Q: What surface of the target does this nanobody cover, and what are the sequences? The target is glutaredoxin 1 from Alphaproteobacteria.

Target: MYDIYTRPNCVWCVRAKDLLSRKGIKFNDLDITNDDLRNDLKSKAPGIKTIPQIFMNGKRIGDYNDLVEHLKITNKI

Starting nanobody: QVQLVETGGGLVQPGGSLKLSCAASGSISSIGFAGWYRQAPGKQRELVATMGAFGYIASEDSVKGRFTISRDNAKNTVYLQMNSLKPEDTAVYYCNADFDDDPLVEYWGQGTQVTVSS

Here is the predicted structure of the unmutated complex.
């Protein structure tokens, strides 16, 4: 299960969601304007100050570029 | 080899409308994530609107309700309908897109001038 931490009107967040949708991959959109989700992100990725941040089954993939590389690797499988 | 070509710019009076087109050529792949940006003289380039293949949209607050981004996948073309134009919309408008075959590589068009003046 993919989880994306996002904020409203974020171009890279929209781009990451579009990429997963193009690949038919389900994901949860975790909007960090919710304080609980923002604190959850800080706990999972301490010191990371950028969004989006993408996780798969609780493991951090990273940002949009990291997501693309991850999908390239798994598509070869 | 891949080119994005913007058309539809011009001179228009305040309150007028223009429709910009961005056509992709030289690629056998479809436009993926696409958008419009603008740059006025002496200013930094700013977002206008973006659209993914699955309808995800982000747009700048000052153009919401006035500008509409759309796409025609059969023509591999992205559009920007601009209504209720204001002098502050005067800028060069640039198309930006990636393609389905490599979403890490983005392309830019040459730009089209939009001038809103009475």
């Amino acid at each position: 299960m993919y989880d994306i931490y996002t904020r409203p009107n974020c171009v890279w967040c929209v781009r990451a969601k579009d990429l997963l949708s193009r690949k038919g991959i389900k994901f949860n959109d975790l909007d960090i304007t919710n304080d609980d989700l923002r604190n959850d992100l800080k706990s999972k990725a301490p010191g990371i100050k950028t969004i989006p941040q993408i996780f798969m089954n609780g493991k951090r993939i990273g940002d949009y570029n990291d997501l693309v590389e991850h999908l390239k690797i798994t598509n070869k499988i | 080899q891949v080119q994005l070509v913007e058309t539809g710019g011009g001179l228009v009076q305040p309150g007028g409308s223009l429709k910009l087109s961005c056509a992709a050529s030289g690629s056998i792949s479809s436009i993926g994530f696409a958008g419009w940006y603008r740059q006025a003289p002496g200013k930094q380039r700013e977002l206008v609107a973006t659209m993914g293949a699955f309808g995800y949209i982000a747009s700048e607050d000052s153009v919401k309700g006035r500008f509409t981004i759309s796409r025609d996948n059969a023509k591999n073309t992205v559009y920007l309908q601009m209504n209720s134009l204001k002098p502050e919309d005067t800028a060069v408008y640039y198309c930006n897109a990636d393609f389905d075959d490599d979403p890490l590589v983005e392309y830019w068009g040459q730009g089209t001038q939009v001038t809103v003046s009475s």

A: It covers a mostly helical face, with a greasy patch at the target's V11 and V14, an acid at D18, and positive charges at R15, R22, K23 and K72. Numbering runs sequentially along each chain, not by an antibody scheme. All structures and binding effects here are computed, not measured, and could be mistaken.

Q: Judge the binder's D102L variant: does predicted binding drop?

A: Yes, it drops. D102 in CDR3 forms a salt bridge with the target's K72. Leucine cannot pair with that charge, and no reliable pose emerges.

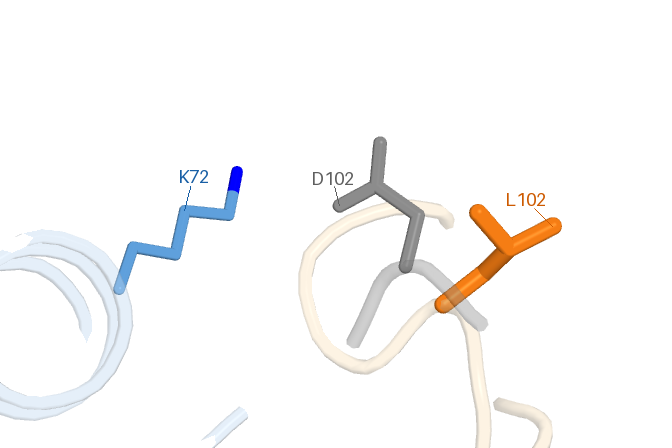
D102L near the target's K72, with the old side chain gray, the new one orange and target residues blue. In every panel, a dashed line is a polar contact in that particular model; a bond that most other predictions lack is treated as absent in the text.

Q: Does G52R push predicted affinity up or down?

A: Down. G52 in CDR2 only grazes the target's D18. Arginine could in principle pair with that acid, but the model finds no convincing complex, perhaps for lack of room.

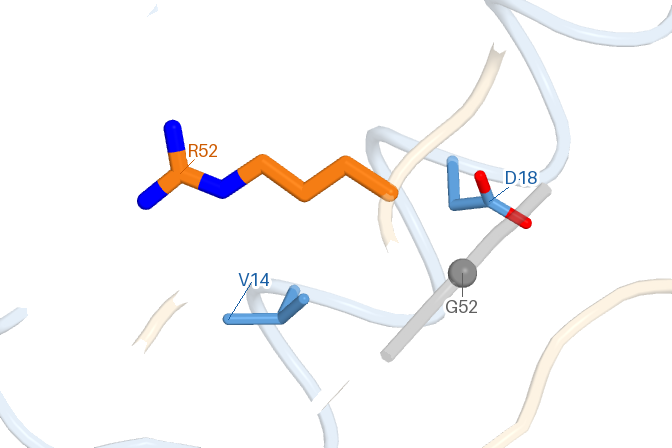
G52R near the target's V14 and D18.

Q: Is G52E/Y56T a predicted improvement over the current lead?

A: No, a step backward, with no dependable pose. Glutamate brings like charge toward the target's D18. Threonine removes a CDR2 ring that lies against V14, K17 and D18 and hydrogen-bonds to S21. Either could be responsible.

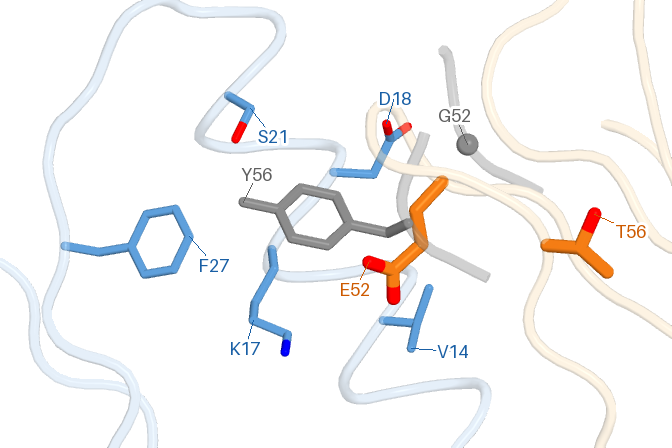
G52E/Y56T laid onto the earlier pose, with the target's V14, K17, D18, S21 and F27.

Q: Judge F33W: does modelled binding fall?

A: No, it holds steady. F33 in CDR1 touches the target's V11, V14, R15 and D18, while tryptophan keeps only R15. The binder's T50 picks up V14, but CDR3 loses some polar contacts. The starting design stays.

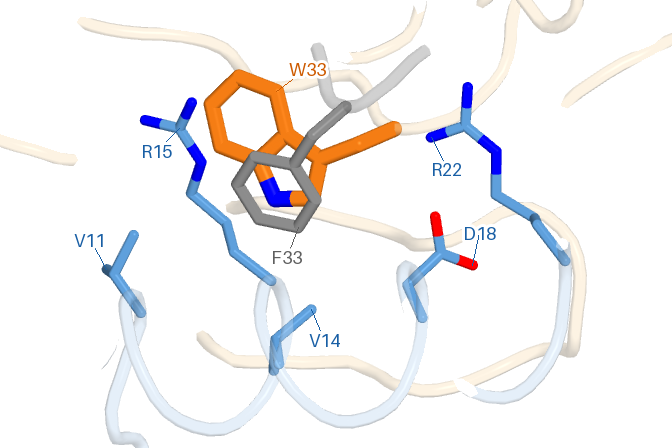
F33W with the target's V11, V14, R15, D18 and R22.

Q: Your opinion on Y56R: is expected affinity up or down?

A: Neither, it seems, so it is not kept. Arginine still rests on the target's V14 and K17 and bonds to S21, but sets its positive charge beside K17. New contacts from the binder's Y37 and L47 to the target's W12 may compensate.

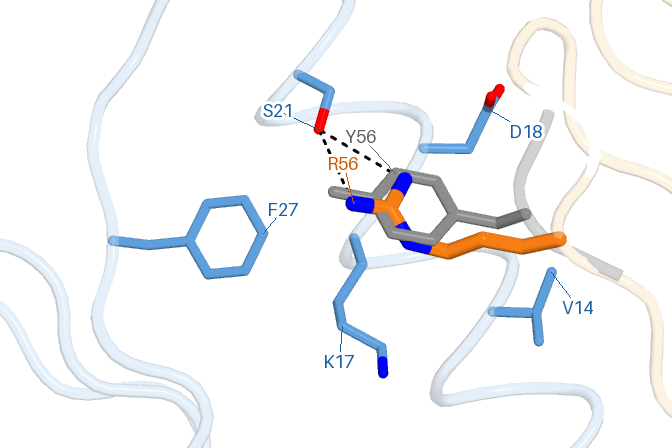
Y56R with the target's V14, K17, D18, S21 and F27.

Q: Does Y56W improve on the current lead in the predictions?

A: Yes, and it becomes the current lead. Tryptophan covers the target's V14, K17, D18 and S21 and reaches F27. The broader ring apparently makes up for losing tyrosine's hydrogen bond to S21.

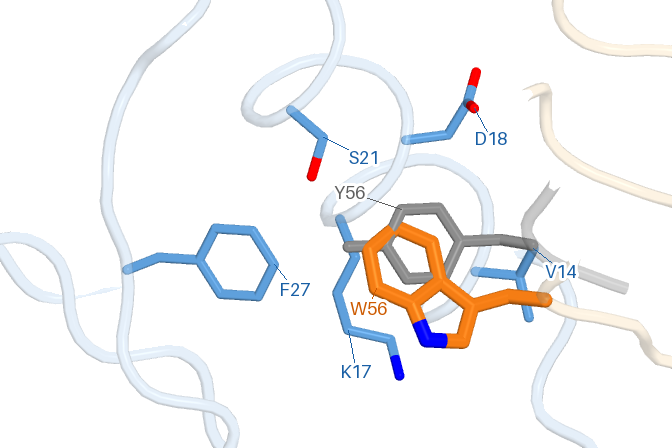
Y56W with the target's V14, K17, D18, S21 and F27.

Q: Judge F33L/F54A: does computed binding drop?

A: No, it holds level, and the current lead stays. L33 keeps the target's R15 but leaves V14 and D18. In CDR2, F54 lies on the target's S21 and R22; alanine keeps S21 and gains a backbone hydrogen bond to D18. Gains and losses may cancel.

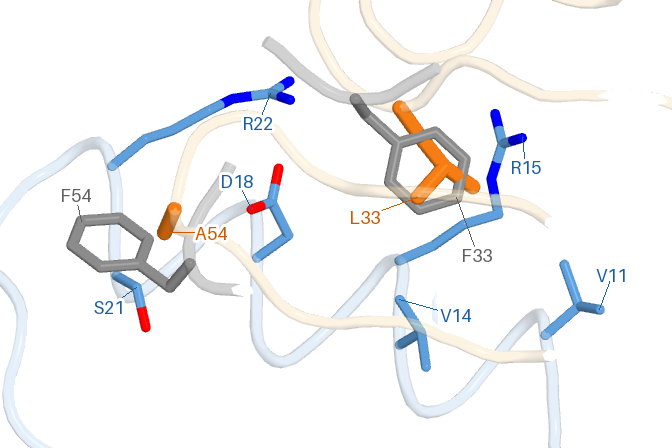
F33L/F54A with the target's V11, V14, R15, D18, S21 and R22.

Q: Which way does G32D/W56L move predicted affinity?

A: Far down, with no trustworthy pose. G32 in CDR1 just brushes the target's R22 and may lack space for aspartate, despite the opposite charges. Leucine also gives up tryptophan's broad surface. The two effects cannot be separated.

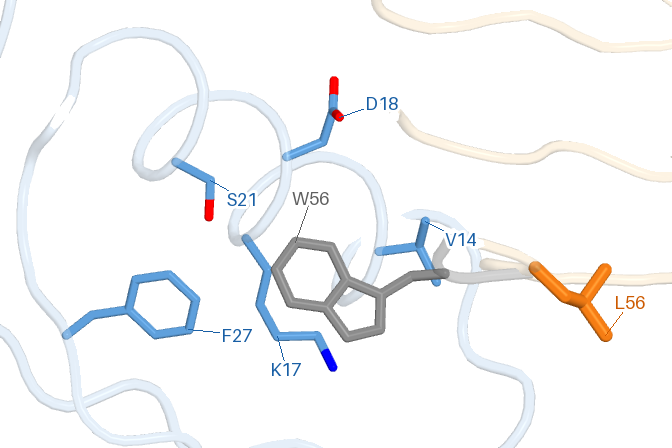
W56L laid onto the earlier pose, with the target's V14, K17, D18, S21 and F27.

Q: Is F54L/D98E expected to beat the current lead?

A: No, it is a step backward. L54 retains the target's S21 and R22 and adds a backbone bond to D18. In CDR3, D98 pairs with the target's R22, and the longer glutamate also reaches R15 and Y64. Some neighboring contacts go, but the contacts do not clearly explain the decline.

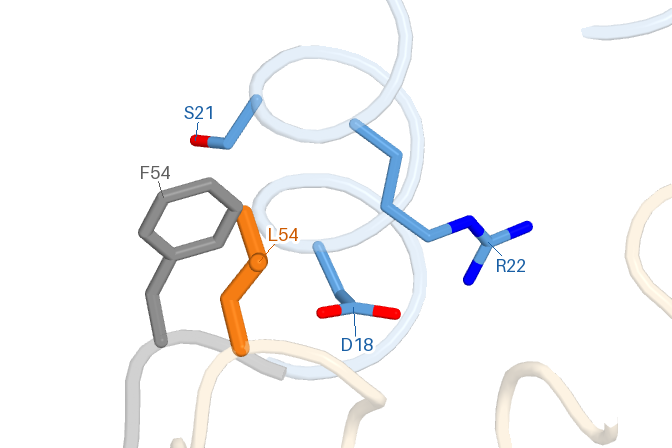
F54L with the target's D18, S21 and R22.

Q: Judge F54G/D100E: does predicted binding weaken?

A: Yes, sharply, and no credible pose remains. Glycine removes the side chain lying on the target's S21 and R22 and may loosen CDR2. Glutamate lengthens the CDR3 acid that pairs with R22. Neither can be blamed individually.

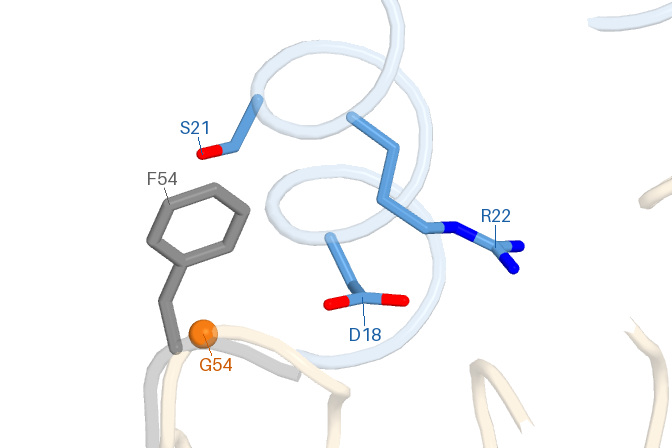
F54G with the target's D18, S21 and R22.

Q: Does D98E alone send modelled affinity up or down?

A: Down. It again adds the target's R15 and Y64 to its R22 salt bridge, while the binder's F99 loses a backbone bond to R22 and L104 leaves the target's I77. Extra polar contacts do not guarantee a better prediction.

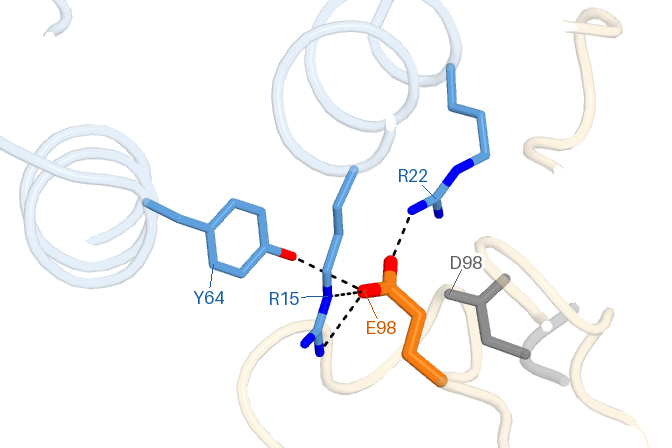
D98E with the target's R15, R22 and Y64.

Q: Is A58L/D98E a predicted improvement?

A: Yes, and both replacements are carried forward. A58 in CDR2 touches the target's N9 and V11; leucine adds C10 and V14. E98 makes the same contacts as in the previous trial. Since D98E alone does worse, the gain points to leucine, probably through covering the greasy patch.

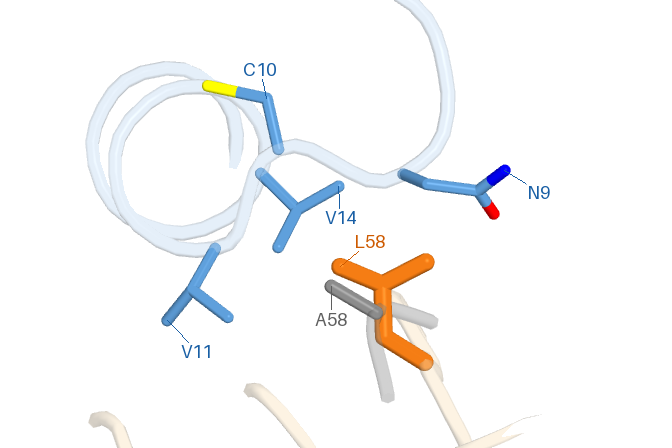
A58L with the target's N9, C10, V11 and V14.

Q: Judge W56V/E98D: does expected binding drop?

A: Yes, it drops. W56 now rests on the target's K17 and D18, whereas valine reaches only V14. Aspartate keeps both arginine salt bridges but loses the hydrogen bond to the target's Y64. Either shortening could matter.

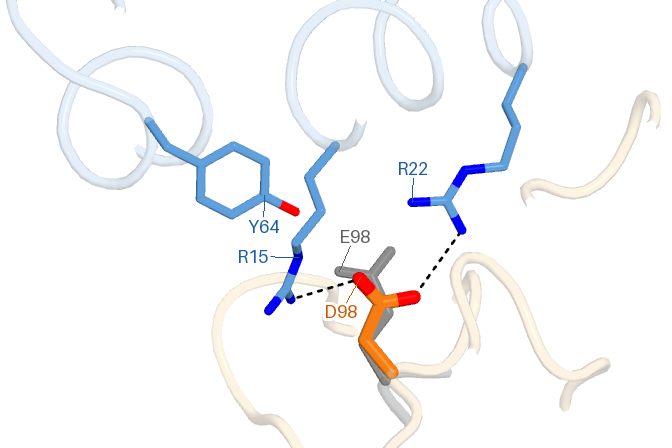
E98D with the target's R15, R22 and Y64.

Q: Does F33L/I57F raise or lower computed affinity?

A: It raises it, giving a new current lead. L33 keeps only the target's R15, giving up V11, V14 and D18, while the binder's T50 picks up V11. In CDR2, I57 has no stable contact and phenylalanine merely skims the target's V14. These contacts do not account for the gain or show which replacement earns it.

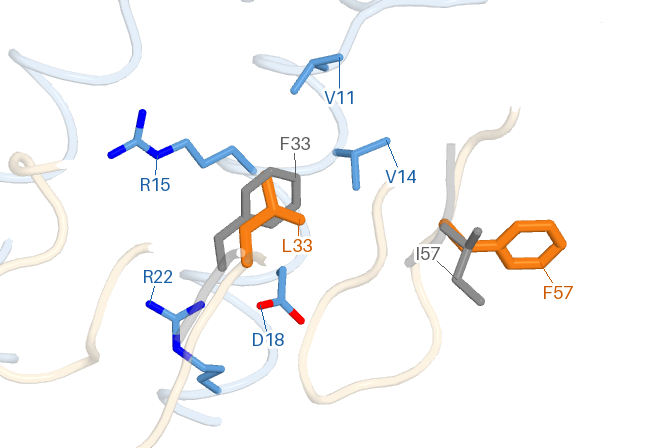
F33L/I57F with the target's V11, V14, R15, D18 and R22.

Q: Is L58K predicted to improve on the current lead?

A: No, it is a large step backward, without a reliable pose. Leucine sits against the target's N9, C10 and V11, a largely nonpolar spot where lysine's charge is probably costly to bury.

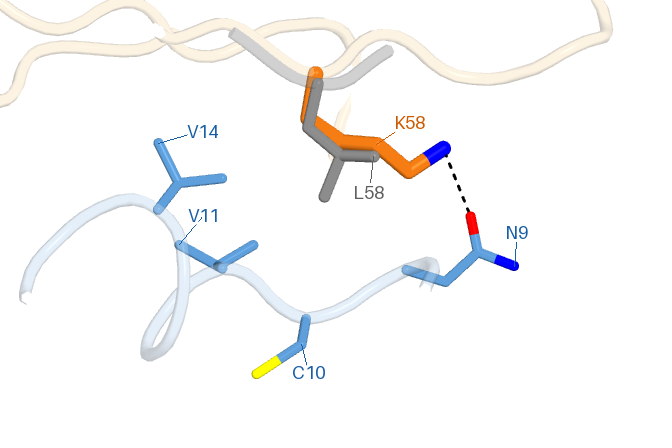
L58K with the target's N9, C10, V11 and V14.

Q: Judge G32S: does modelled binding decline?

A: Yes, steeply. Glycine lightly touches the target's D18 and R22. Serine presses on R22, and the binder's P103 loses the target's L19. That seems too little to explain the drop; the loop may need glycine's small size or backbone freedom.

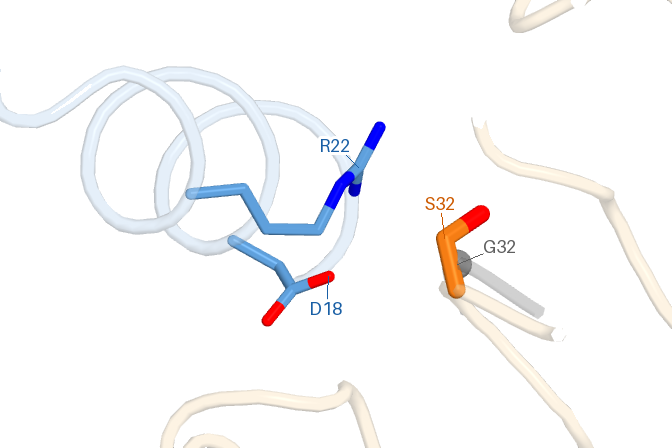
G32S with the target's D18 and R22.

Q: And G52S/L58Y: predicted affinity up or down?

A: Down. Tyrosine touches the same target residues as leucine: N9, C10 and V11. Serine sits against the target's D18, while the binder's neighboring A53 loses its backbone bond to it. Crowding at 52 would fit all the replacements there, though this trial does not isolate it.

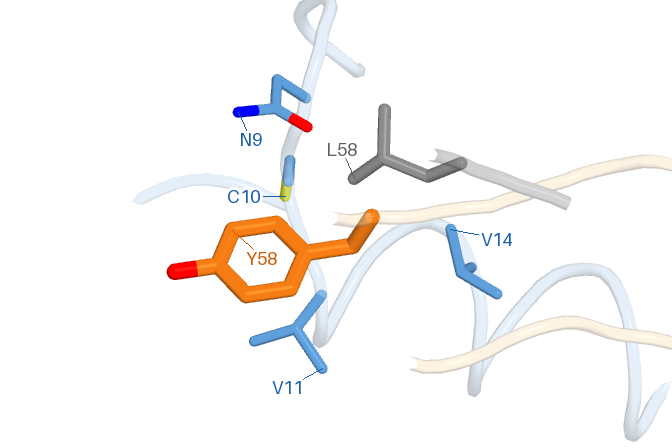
L58Y with the target's N9, C10, V11 and V14.

Q: Is E98Y a computed improvement?

A: No, it is far worse, and no convincing pose appears. Glutamate bridges the target's R15 and R22 and hydrogen-bonds to Y64. A bulky, neutral ring cannot supply those salt bridges.

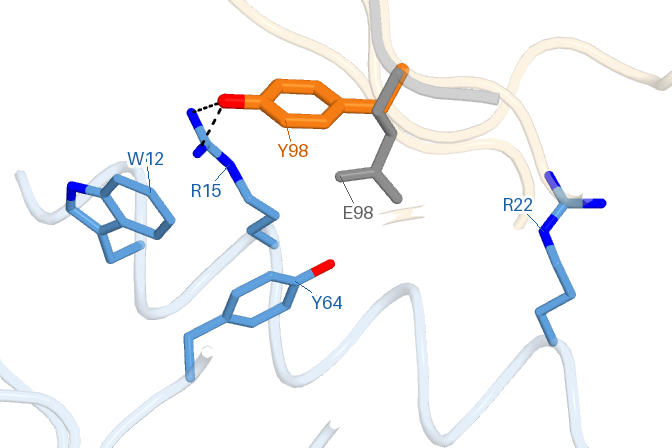
E98Y with the target's W12, R15, R22 and Y64.

Q: Judge F54A: does predicted binding drop?

A: No, it climbs greatly, and the replacement is kept. Alanine preserves phenylalanine's contacts with the target's S21 and R22 and its backbone bond to D18. The binder's G55 and W56 now bond to D18 through their backbones too, suggesting that the loop settles more snugly around that acid. F54A with F33L is only on par in the earlier trial, so the benefit seems to depend on the surrounding sequence.

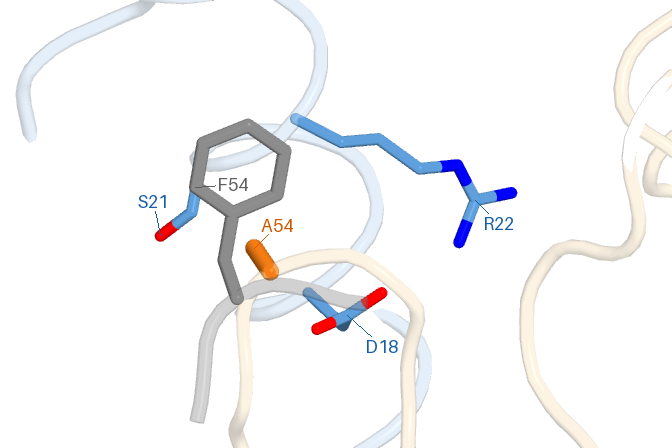
F54A with the target's D18, S21 and R22.

Q: Which design is best overall?

A: That one, carrying F33L/F54A/Y56W/I57F/A58L/D98E. It is predicted to bind far better than the start, with a confidently modelled interface.

Final nanobody: QVQLVETGGGLVQPGGSLKLSCAASGSISSIGLAGWYRQAPGKQRELVATMGAAGWFLSEDSVKGRFTISRDNAKNTVYLQMNSLKPEDTAVYYCNAEFDDDPLVEYWGQGTQVTVSS

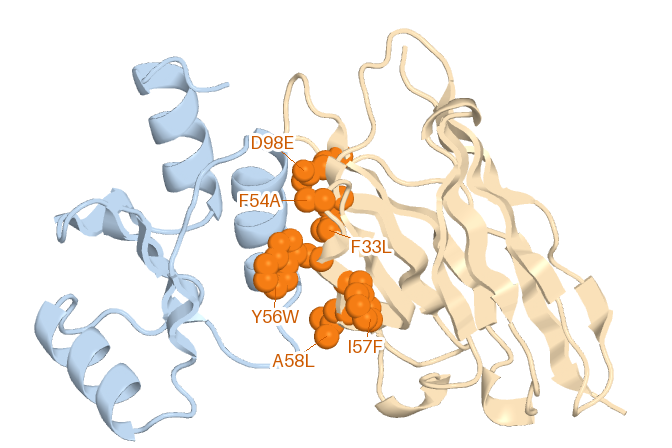
The final complex, with the target pale blue, the binder pale orange and side chains that differ from the start as orange spheres.

Q: What does this target want from a binder?

A: The predictions favor a CDR2 whose backbone, from 53 to 56, hydrogen-bonds to the target's D18. Alanine suits 54 in the final context, tryptophan suits 56 along the target's K17 and F27, and leucine suits 58 over N9, C10 and V11.

They also favor an acidic CDR3. The binder's E98, D100, D102 and E106 together meet the target's R15, R22, K23 and K72, while P103 and L104 cover its V68 region. Glutamate at 98 and the L33/F57 pair belong to the best design without being shown to help individually.

The predictions argue against replacing the glycines at 32 and 52, putting lysine at 58, or removing the acid at 98 or 102. Smaller side chains at 56 and glycine at 54 also look risky, though they appear only alongside other replacements.